Side-chain swaps in a nanobody against nicotinate-nucleotide adenylyltransferase

The starting design is a 125-residue nanobody with no reliably predicted way of sitting on its target, nicotinate-nucleotide adenylyltransferase from Flavobacteriaceae. Every structure and every effect on binding described here is computed, not measured.

Target sequence: MVAFVVQLYAQDPIQLPEITVVAKNYKYLNQTDSKDATLPVKLLQQKVANYDVKSQDFYSENYDYYTVSFYIPEGKVFAEYDSEGNIIRTIERYKDIALPKEITSAILKRFPKWTITKDIYLIRYNEKDGSKMKYKIALENGMERLKVKLDGAGNFL

Starting nanobody: EVQLVESGGGLVQPGGSLRLSCAASGVTFSDYIMGWFRQAPGKGREFVATHLKIFGEGRTNYADSVKGRFTISRDNAGNSVYLQMNSLRAEDTAVYYCLFGVPVDADLGPPNNYWGQGTQVTVSS

A model of the two together, with the target as the first chain:
């Protein structure tokens, strides 16, 4: 009687380094991601977090940090990476993006007859201090023009 | 094409001060980094200090070995950077090179980095 061995070819789960890279820069994503951010901003931030500086032709172990720029039609990110690929700090600037409800509500409450015509969204991130966010908003009412600034929580500055 | 001219090197006693200057010409970029690297004889080039200009604002970084002793600053009107070196030590002896660079574009790859000819700093009794 011939015994049959069950031939299961279990594939090892692919242990792709992308999980490690995402975990390495997860603090940046956690600090800069907003539930209300538009998809292009979120996708750009994910690209920044997943950028593998060590795989680049310009990489050298002799450099202490690397400054990399990222572009989309809506804005720009400058990211500084250490030699291990950790994000040290970033500066992000976006133009004319959809504003969070908290921001638009605060503006409409204080300036009910004014129209938002332009916005600039600024994010500064630092590994030690986390993130700070600012909105610069252009308002118009007929011929009158006003510029206001708010923080990430919607407080006027 | 960006061109860099360094000046201000020389011989100084320990504890002395020097101020290095780097003037950039041919700059067409609004966002860029300038800074200083140094190379002692028989050693590789070492980072000293940088000034990153982003969105009209400046940021500085320093090597740990020079923090509190060296200060990098930028010309308000031009494309020049300065390195004020105080409390100089023998280990600061090196050729100091000015760097001009733009951030690497993640999609397009690195732009050219530009280096000055170097200026000698010698700290000796």
């Amino acid at each position: 009687m011939v015994a049959f061995v069950v031939q299961l070819y279990a594939q090892d789960p692919i242990q792709l380094p992308e999980i490690t890279v995402v975990a390495k820069n997860y603090k940046y994503l956690n600090q800069t991601d907003s539930k209300d951010a538009t998809l292009p901003v979120k996708l750009l931030q994910q690209k920044v977090a997943n950028y593998d500086v060590k795989s680049q032709d310009f990489y050298s172990e002799n450099y202490d940090y690397y400054t990399v720029s990222f572009y989309i039609p809506e804005g720009k990110v400058f990211a500084e990476y250490d030699s291990e690929g950790n994000i040290i700090r970033t500066i992000e600037r976006y133009k004319d993006i959809a504003l969070p409800k908290e921001i638009t509500s605060a503006i409409l409450k204080r300036f009910p007859k004014w129209t938002i015509t332009k916005d600039i969204y600024l994010i500064r991130y630092n590994e030690k201090d986390g993130s700070k966010m600012k909105y610069k908003i252009a308002l118009e009412n007929g011929m009158e023009r006003l510029k206001v600034k708010l923080d990430g929580a919607g407080n006027f500055l | 094409e960006v061109q860099l001219v360094e000046s201000g090197g020389g011989l100084v006693q320990p504890g002395g001060s020097l101020r290095l200057s780097c003037a950039a010409s041919g700059v067409t970029f609004s966002d860029y980094i300038m800074g200083w690297f140094r190379q002692a004889p028989g050693k590789g080039r070492e980072f000293v200090a940088t000034h990153l200009k982003i969105f009209g604002e400046g940021r500085t970084n320093y090597a740990d070995s020079v923090k509190g002793r060296f200060t990098i600053s930028r010309d308000n009107a031009g494309n020049s950077v300065y390195l004020q070196m105080n409390s100089l030590r023998a280990e600061d002896t090196a050729v100091y090179y000015c760097l001009f660079g733009v951030p690497v574009d993640a999609d397009l790859g690195p732009p050219n980095n530009y280096w000055g000819q170097g200026t000698q700093v010698t700290v000796s009794s």

Residues are numbered sequentially along each chain, not by an antibody scheme. Swaps are always in the binder, and each mutant is compared with the baseline, the best design so far.

1. Does P103Y bring about stronger binding than the starting design's? No, predicted binding weakens. The swap replaces a rigid proline in CDR3 with a large aromatic residue. Neither design settles into a dependable pose, so contacts cannot explain the loss.

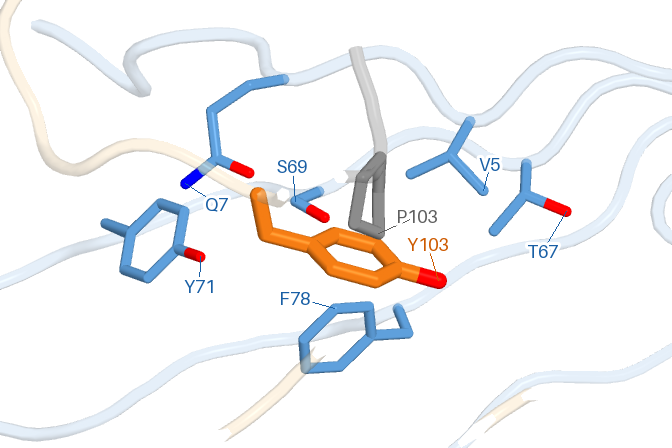
P103Y, with the old binder laid onto the new pose, shows the old side chain in gray, the new in orange and target residues including Thr67, Tyr71 and Phe78 in blue. In every panel, a dashed line is a polar contact in that particular model; the discussion ignores those that don't recur across predictions.

2. Does A106Y impair binding to the target? Yes, binding is predicted to suffer. A small CDR3 side chain becomes a bulky one, but the binder's placement is uncertain before and after, leaving the cause open.

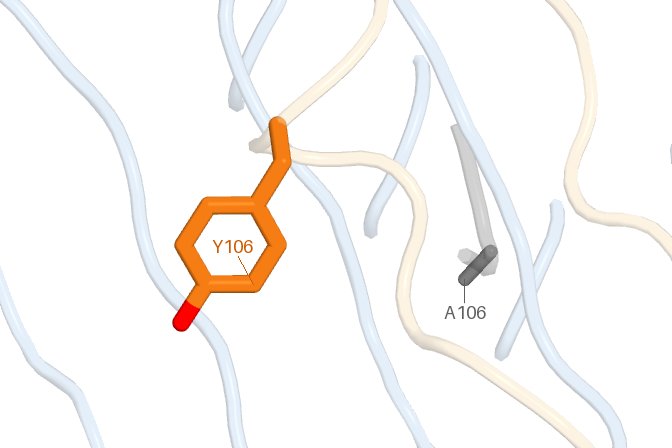
A106Y is shown with the old binder laid onto the new pose and no target residue near enough to draw.

3. Is binding enhanced in the R59W mutant? Yes, predicted binding is greatly enhanced. The binder now takes a well-defined pose, with Trp59 of CDR2 lying against the target's strand residues Phe78, Glu80, Arg89, Thr90 and Ile91. The broad, neutral ring probably suits the nonpolar Phe78 and Ile91 while avoiding a positive charge beside Arg89. This mutant becomes the baseline.

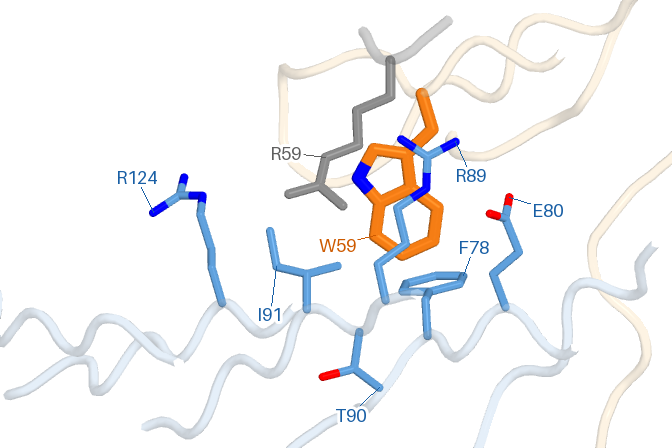
R59W is shown among target residues Phe78, Glu80, Arg89, Thr90, Ile91 and Arg124.

4. Is the binder improved by I54V? It appears not; predicted binding hardly changes. Valine at this CDR2 position meets the target's Phe78 and Ile91 just as isoleucine does, so the extra carbon seems dispensable. The baseline keeps Ile54.

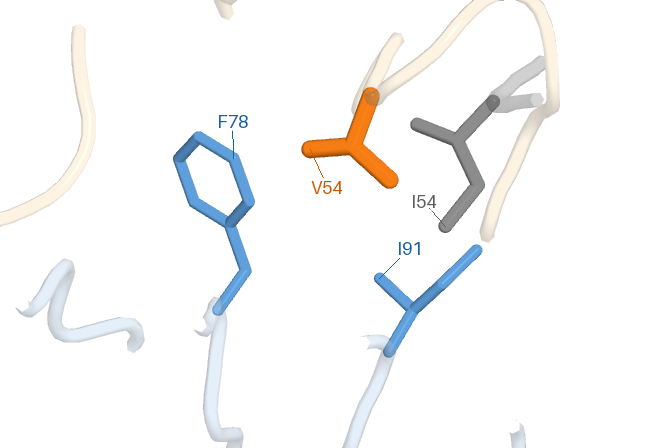
I54V is shown beside target residues Phe78 and Ile91.

5. If the binder carried T50I+W59D+P103I, would its binding get stronger? No, it would be expected to weaken sharply. In the baseline, Thr50 of CDR2 hydrogen-bonds to the target's Tyr65, Trp59 covers the patch around Phe78, and Pro103 rests on the target's Thr67, Val68 and Phe78. The mutant can no longer be placed reliably. Trading tryptophan for a small acid near the target's Glu80 is a plausible cause, though any of the swaps may contribute.

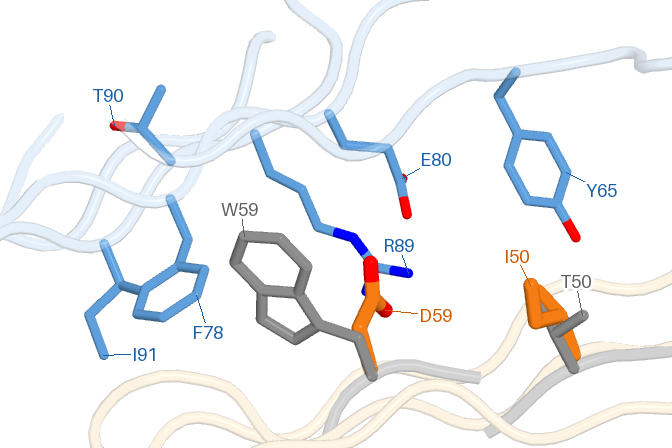
W59D and T50I are laid onto the earlier design's pose, near target residues Tyr65, Phe78, Glu80 and Arg89.

6. How does F55W+E57G+D105K look for binding? Poor; modelled binding deteriorates. In CDR2, Phe55 touches the target's Lys76, Phe78, Ile91 and Arg93, whereas tryptophan keeps only Arg93, and Gly57 gives up the glutamate's salt bridge to the target's Arg124. In CDR3, Lys105 leans on the target's Tyr71 as aspartate does. The pose shifts, bringing the binder's Ile33 onto target Thr67 and taking its Val104 off target Val68. The CDR2 losses may explain the decline, but no swap is isolated.

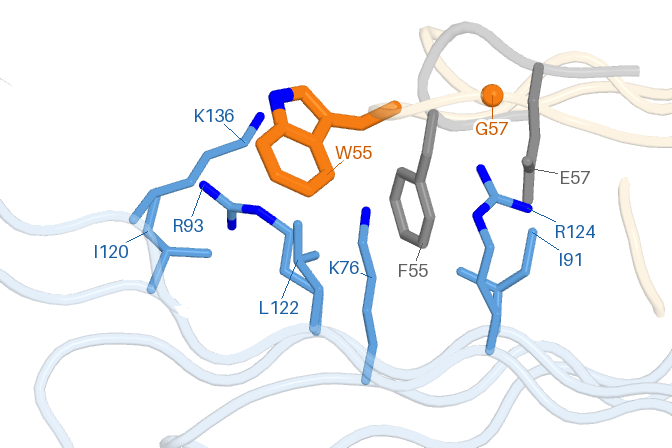
F55W and E57G are shown with target residues including Lys76, Ile91, Arg93 and Arg124.

7. Does V104M bring about stronger binding than the baseline's? No, computed binding weakens. This CDR3 residue keeps its backbone hydrogen bonds to the target's Thr67 and Ser69 and its contact with Phe58, but loses Val68. As the binder moves, its Pro103 leaves target Thr67 and its Pro110 leaves target Phe58. A compact, beta-branched side chain probably fits this strand-like pairing better than long, flexible methionine.

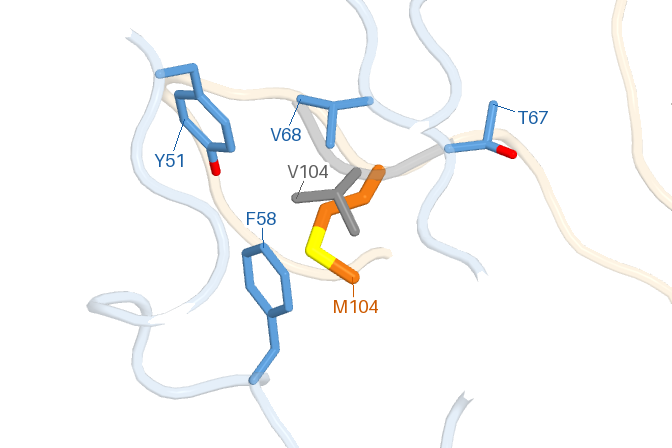
V104M is shown with target residues Tyr51, Phe58, Thr67 and Val68.

8. Does F55M+E57D+P103K impair binding? Yes, predicted binding is severely impaired, and no dependable pose remains. The swaps remove an aromatic ring from the target's Phe78 and Ile91, shorten the acid that reaches Arg124, and put a charge where proline meets Val68 and Phe78. Each could be harmful, and their shares cannot be separated.

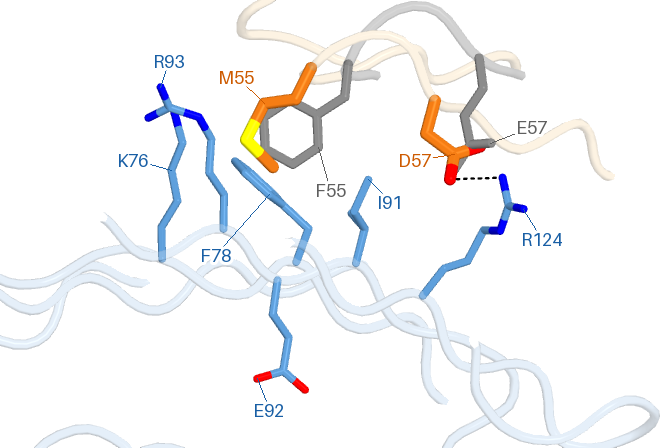
F55M and E57D are shown with target residues including Phe78, Ile91, Arg93 and Arg124.

9. Is binding enhanced in the I54V+G56D+W59R mutant? No, it is predicted to diminish. In a shifted pose, Val54 keeps the target's Phe78 but loses Ile91, while binder position 56 makes no lasting contact either way. Arg59 forms a salt bridge with the target's Glu80 and a hydrogen bond to the Thr90 backbone. However, it lacks tryptophan's contacts with Phe78 and Ile91 and sits near the positive Arg89 and Arg124. Repulsion and lost packing probably outweigh the new polar bonds.

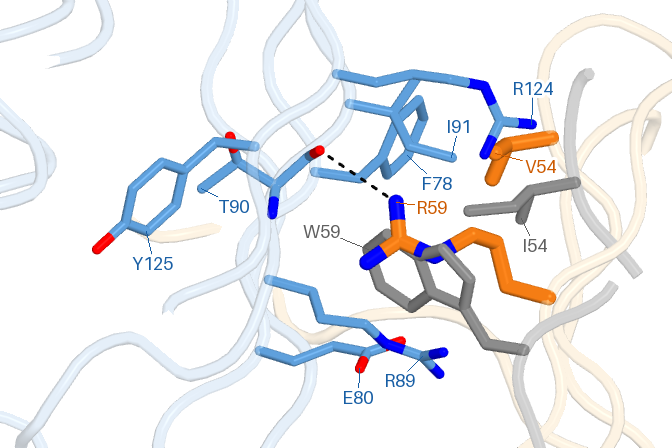
W59R and I54V are shown with target residues including Phe78, Glu80, Arg89 and Arg124.

10. Is the binder improved by A106I? It appears not; predicted binding worsens greatly. Like alanine, isoleucine touches the target's Tyr51 and Phe70 and pairs its backbone with Ser69. Yet the pose shifts, breaking the salt bridge from the binder's Asp107 to Lys47 on a target helix and parting Pro110 from target Phe58. The site seems to take extra bulk only by displacing the rest of CDR3.

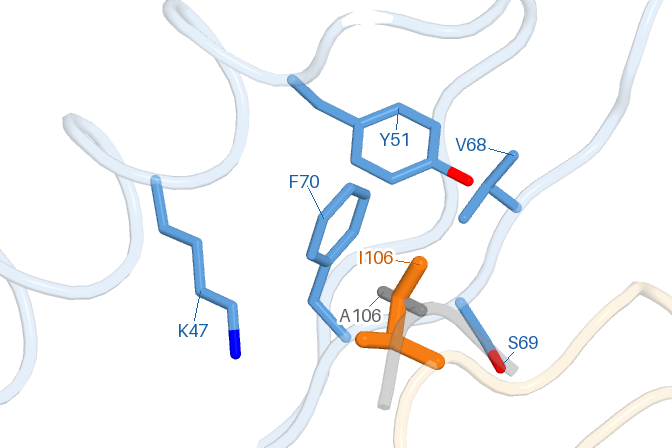
A106I is shown with target residues Lys47, Tyr51, Val68, Ser69 and Phe70.

11. If the binder carried I33R, would its binding get stronger? No, it is predicted to weaken instead. Ile33 in CDR1 only grazes the target's Thr67, and arginine finds no steady partner as the pose shifts. An unpaired charge may be awkward here, but the contacts explain little.

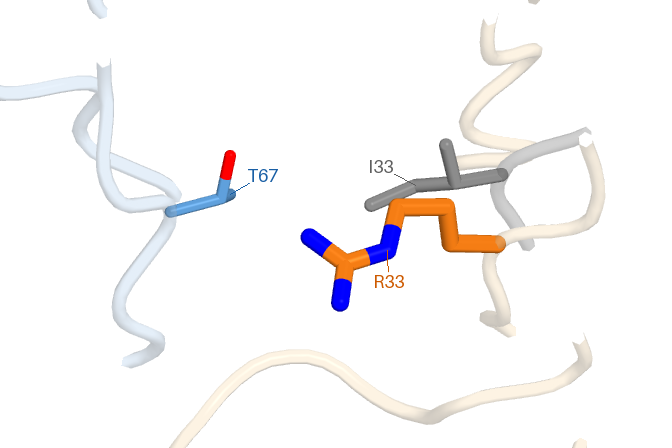
I33R is shown beside target residue Thr67.

12. How does T50W look for binding? Poor; computed binding declines. Threonine's hydrogen bond to the target's Tyr65 gives way to glancing contacts with Tyr65, Thr67 and Glu80, and the binder's Val104 comes off target Val68. The large ring apparently gains too little packing to repay these losses.

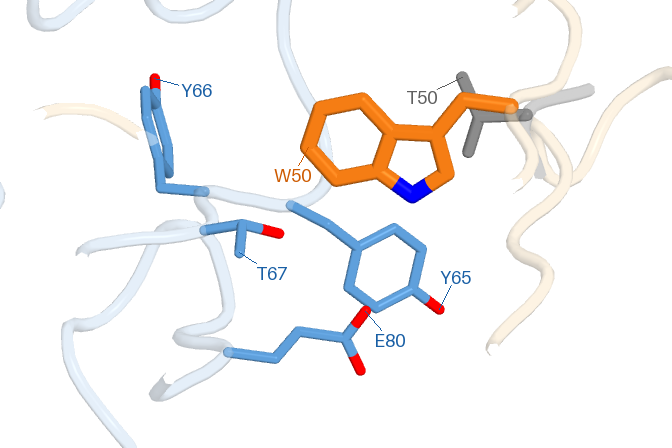
T50W is shown with target residues Tyr65, Tyr66, Thr67 and Glu80.

13. Does D31T+V104I+D105H bring about stronger binding than the baseline's? Yes, stronger binding is predicted. In CDR1, Thr31 stays against the target's Phe78 but forfeits aspartate's salt bridge to Lys76. Ile104 retains valine's backbone bonds and its contacts with the target's Phe58 and Val68, and His105 stays on target Tyr71. The pose shifts, but no new partner accounts for the gain. Isoleucine may fill its site better, or histidine's ring may suit the tyrosine. All three swaps enter the baseline.

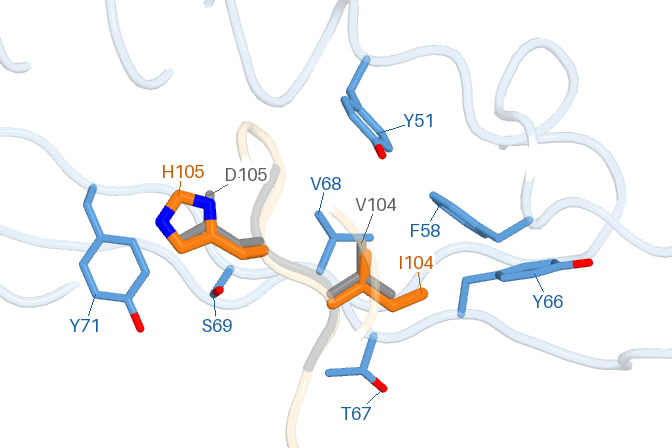
V104I and D105H are shown with target residues including Phe58, Val68, Ser69 and Tyr71.

14. Does T31D+F55L+G101S impair binding? No, it improves predicted binding. The restored Asp31 touches the target's Phe78 without regaining its salt bridge. Leu55 keeps the target's Phe78, Ile91 and Arg93 but releases Lys76, and CDR3 position 101 has no steady contact as glycine or serine. Elsewhere, the binder's Leu52 gains target Thr67 while its Ile54 loses Ile91. CDR2 may be settling into a better fit, though no single swap can take the credit. This mutant becomes the baseline.

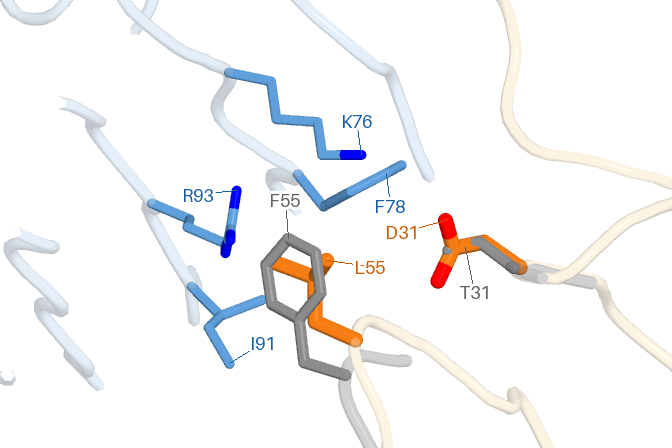
F55L and T31D are shown with target residues Lys76, Phe78, Ile91 and Arg93.

15. Is binding enhanced in the I54V+W59R+I104V mutant? No, predicted binding is greatly diminished. Val54 still meets the target's Phe78, but of tryptophan's partners Arg59 keeps only the like-charged Arg89. Val104 holds its backbone bonds and target Phe58 while losing Val68. The binder's Asp31 recovers its salt bridge to Lys76, which does not make up the difference. Given mutant 3, losing tryptophan is the likeliest main cause, and the baseline stands.

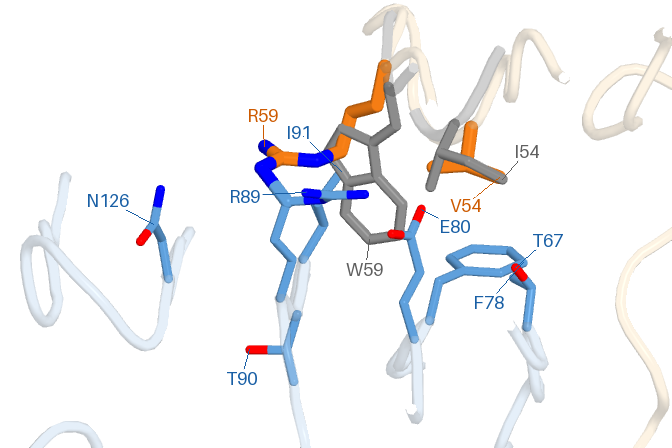
W59R and I54V are shown with target residues including Phe78, Glu80, Arg89 and Ile91.

The best design overall is mutant 14, which differs from the start by F55L+R59W+G101S+V104I+D105H. It has a confidently modelled interface and is predicted to bind far better than the starting nanobody.

Final sequence: EVQLVESGGGLVQPGGSLRLSCAASGVTFSDYIMGWFRQAPGKGREFVATHLKILGEGWTNYADSVKGRFTISRDNAGNSVYLQMNSLRAEDTAVYYCLFSVPIHADLGPPNNYWGQGTQVTVSS

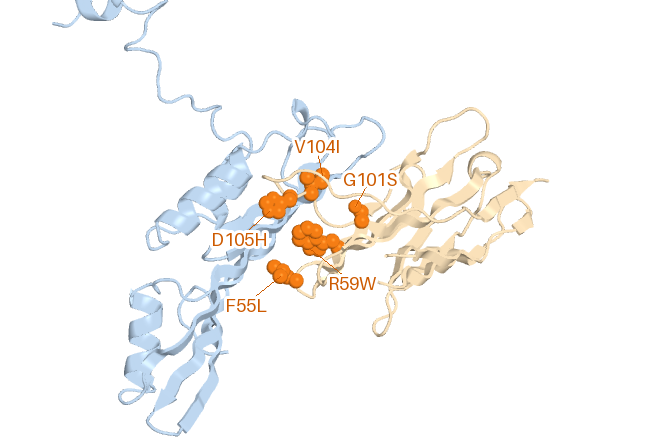
The whole final complex shows the target in pale blue, the binder in pale orange and the side chains that differ from the start as orange spheres.

The predictions favor a binder that grips this target's strands with both CDR2 and CDR3. In CDR2, the clearest preference is for tryptophan at 59, over the target's Phe78, Arg89 and Ile91. Around it, the favored design has medium-sized nonpolar side chains at 54 and 55, glutamate at 57 to reach target Arg124, and a small threonine at 50. The binder's framework adds Phe37 and Phe47 against the target's Tyr63 to Tyr65 stretch, and Asn61 bonded to Glu80 and Arg89, though no swap tests these.

In CDR3, the predictions favor backbone pairing with the target's Thr67 and Ser69, supported by proline at 103, a beta-branched hydrophobic residue at 104 and a small alanine at 106, with Asp107 reaching target Lys47. Leu55, Ser101, Ile104 and His105 are supported only as parts of combined swaps. The predictions disfavor a charged residue at 59, arginine at 33, methionine at 104 and added bulk at 50 or 106.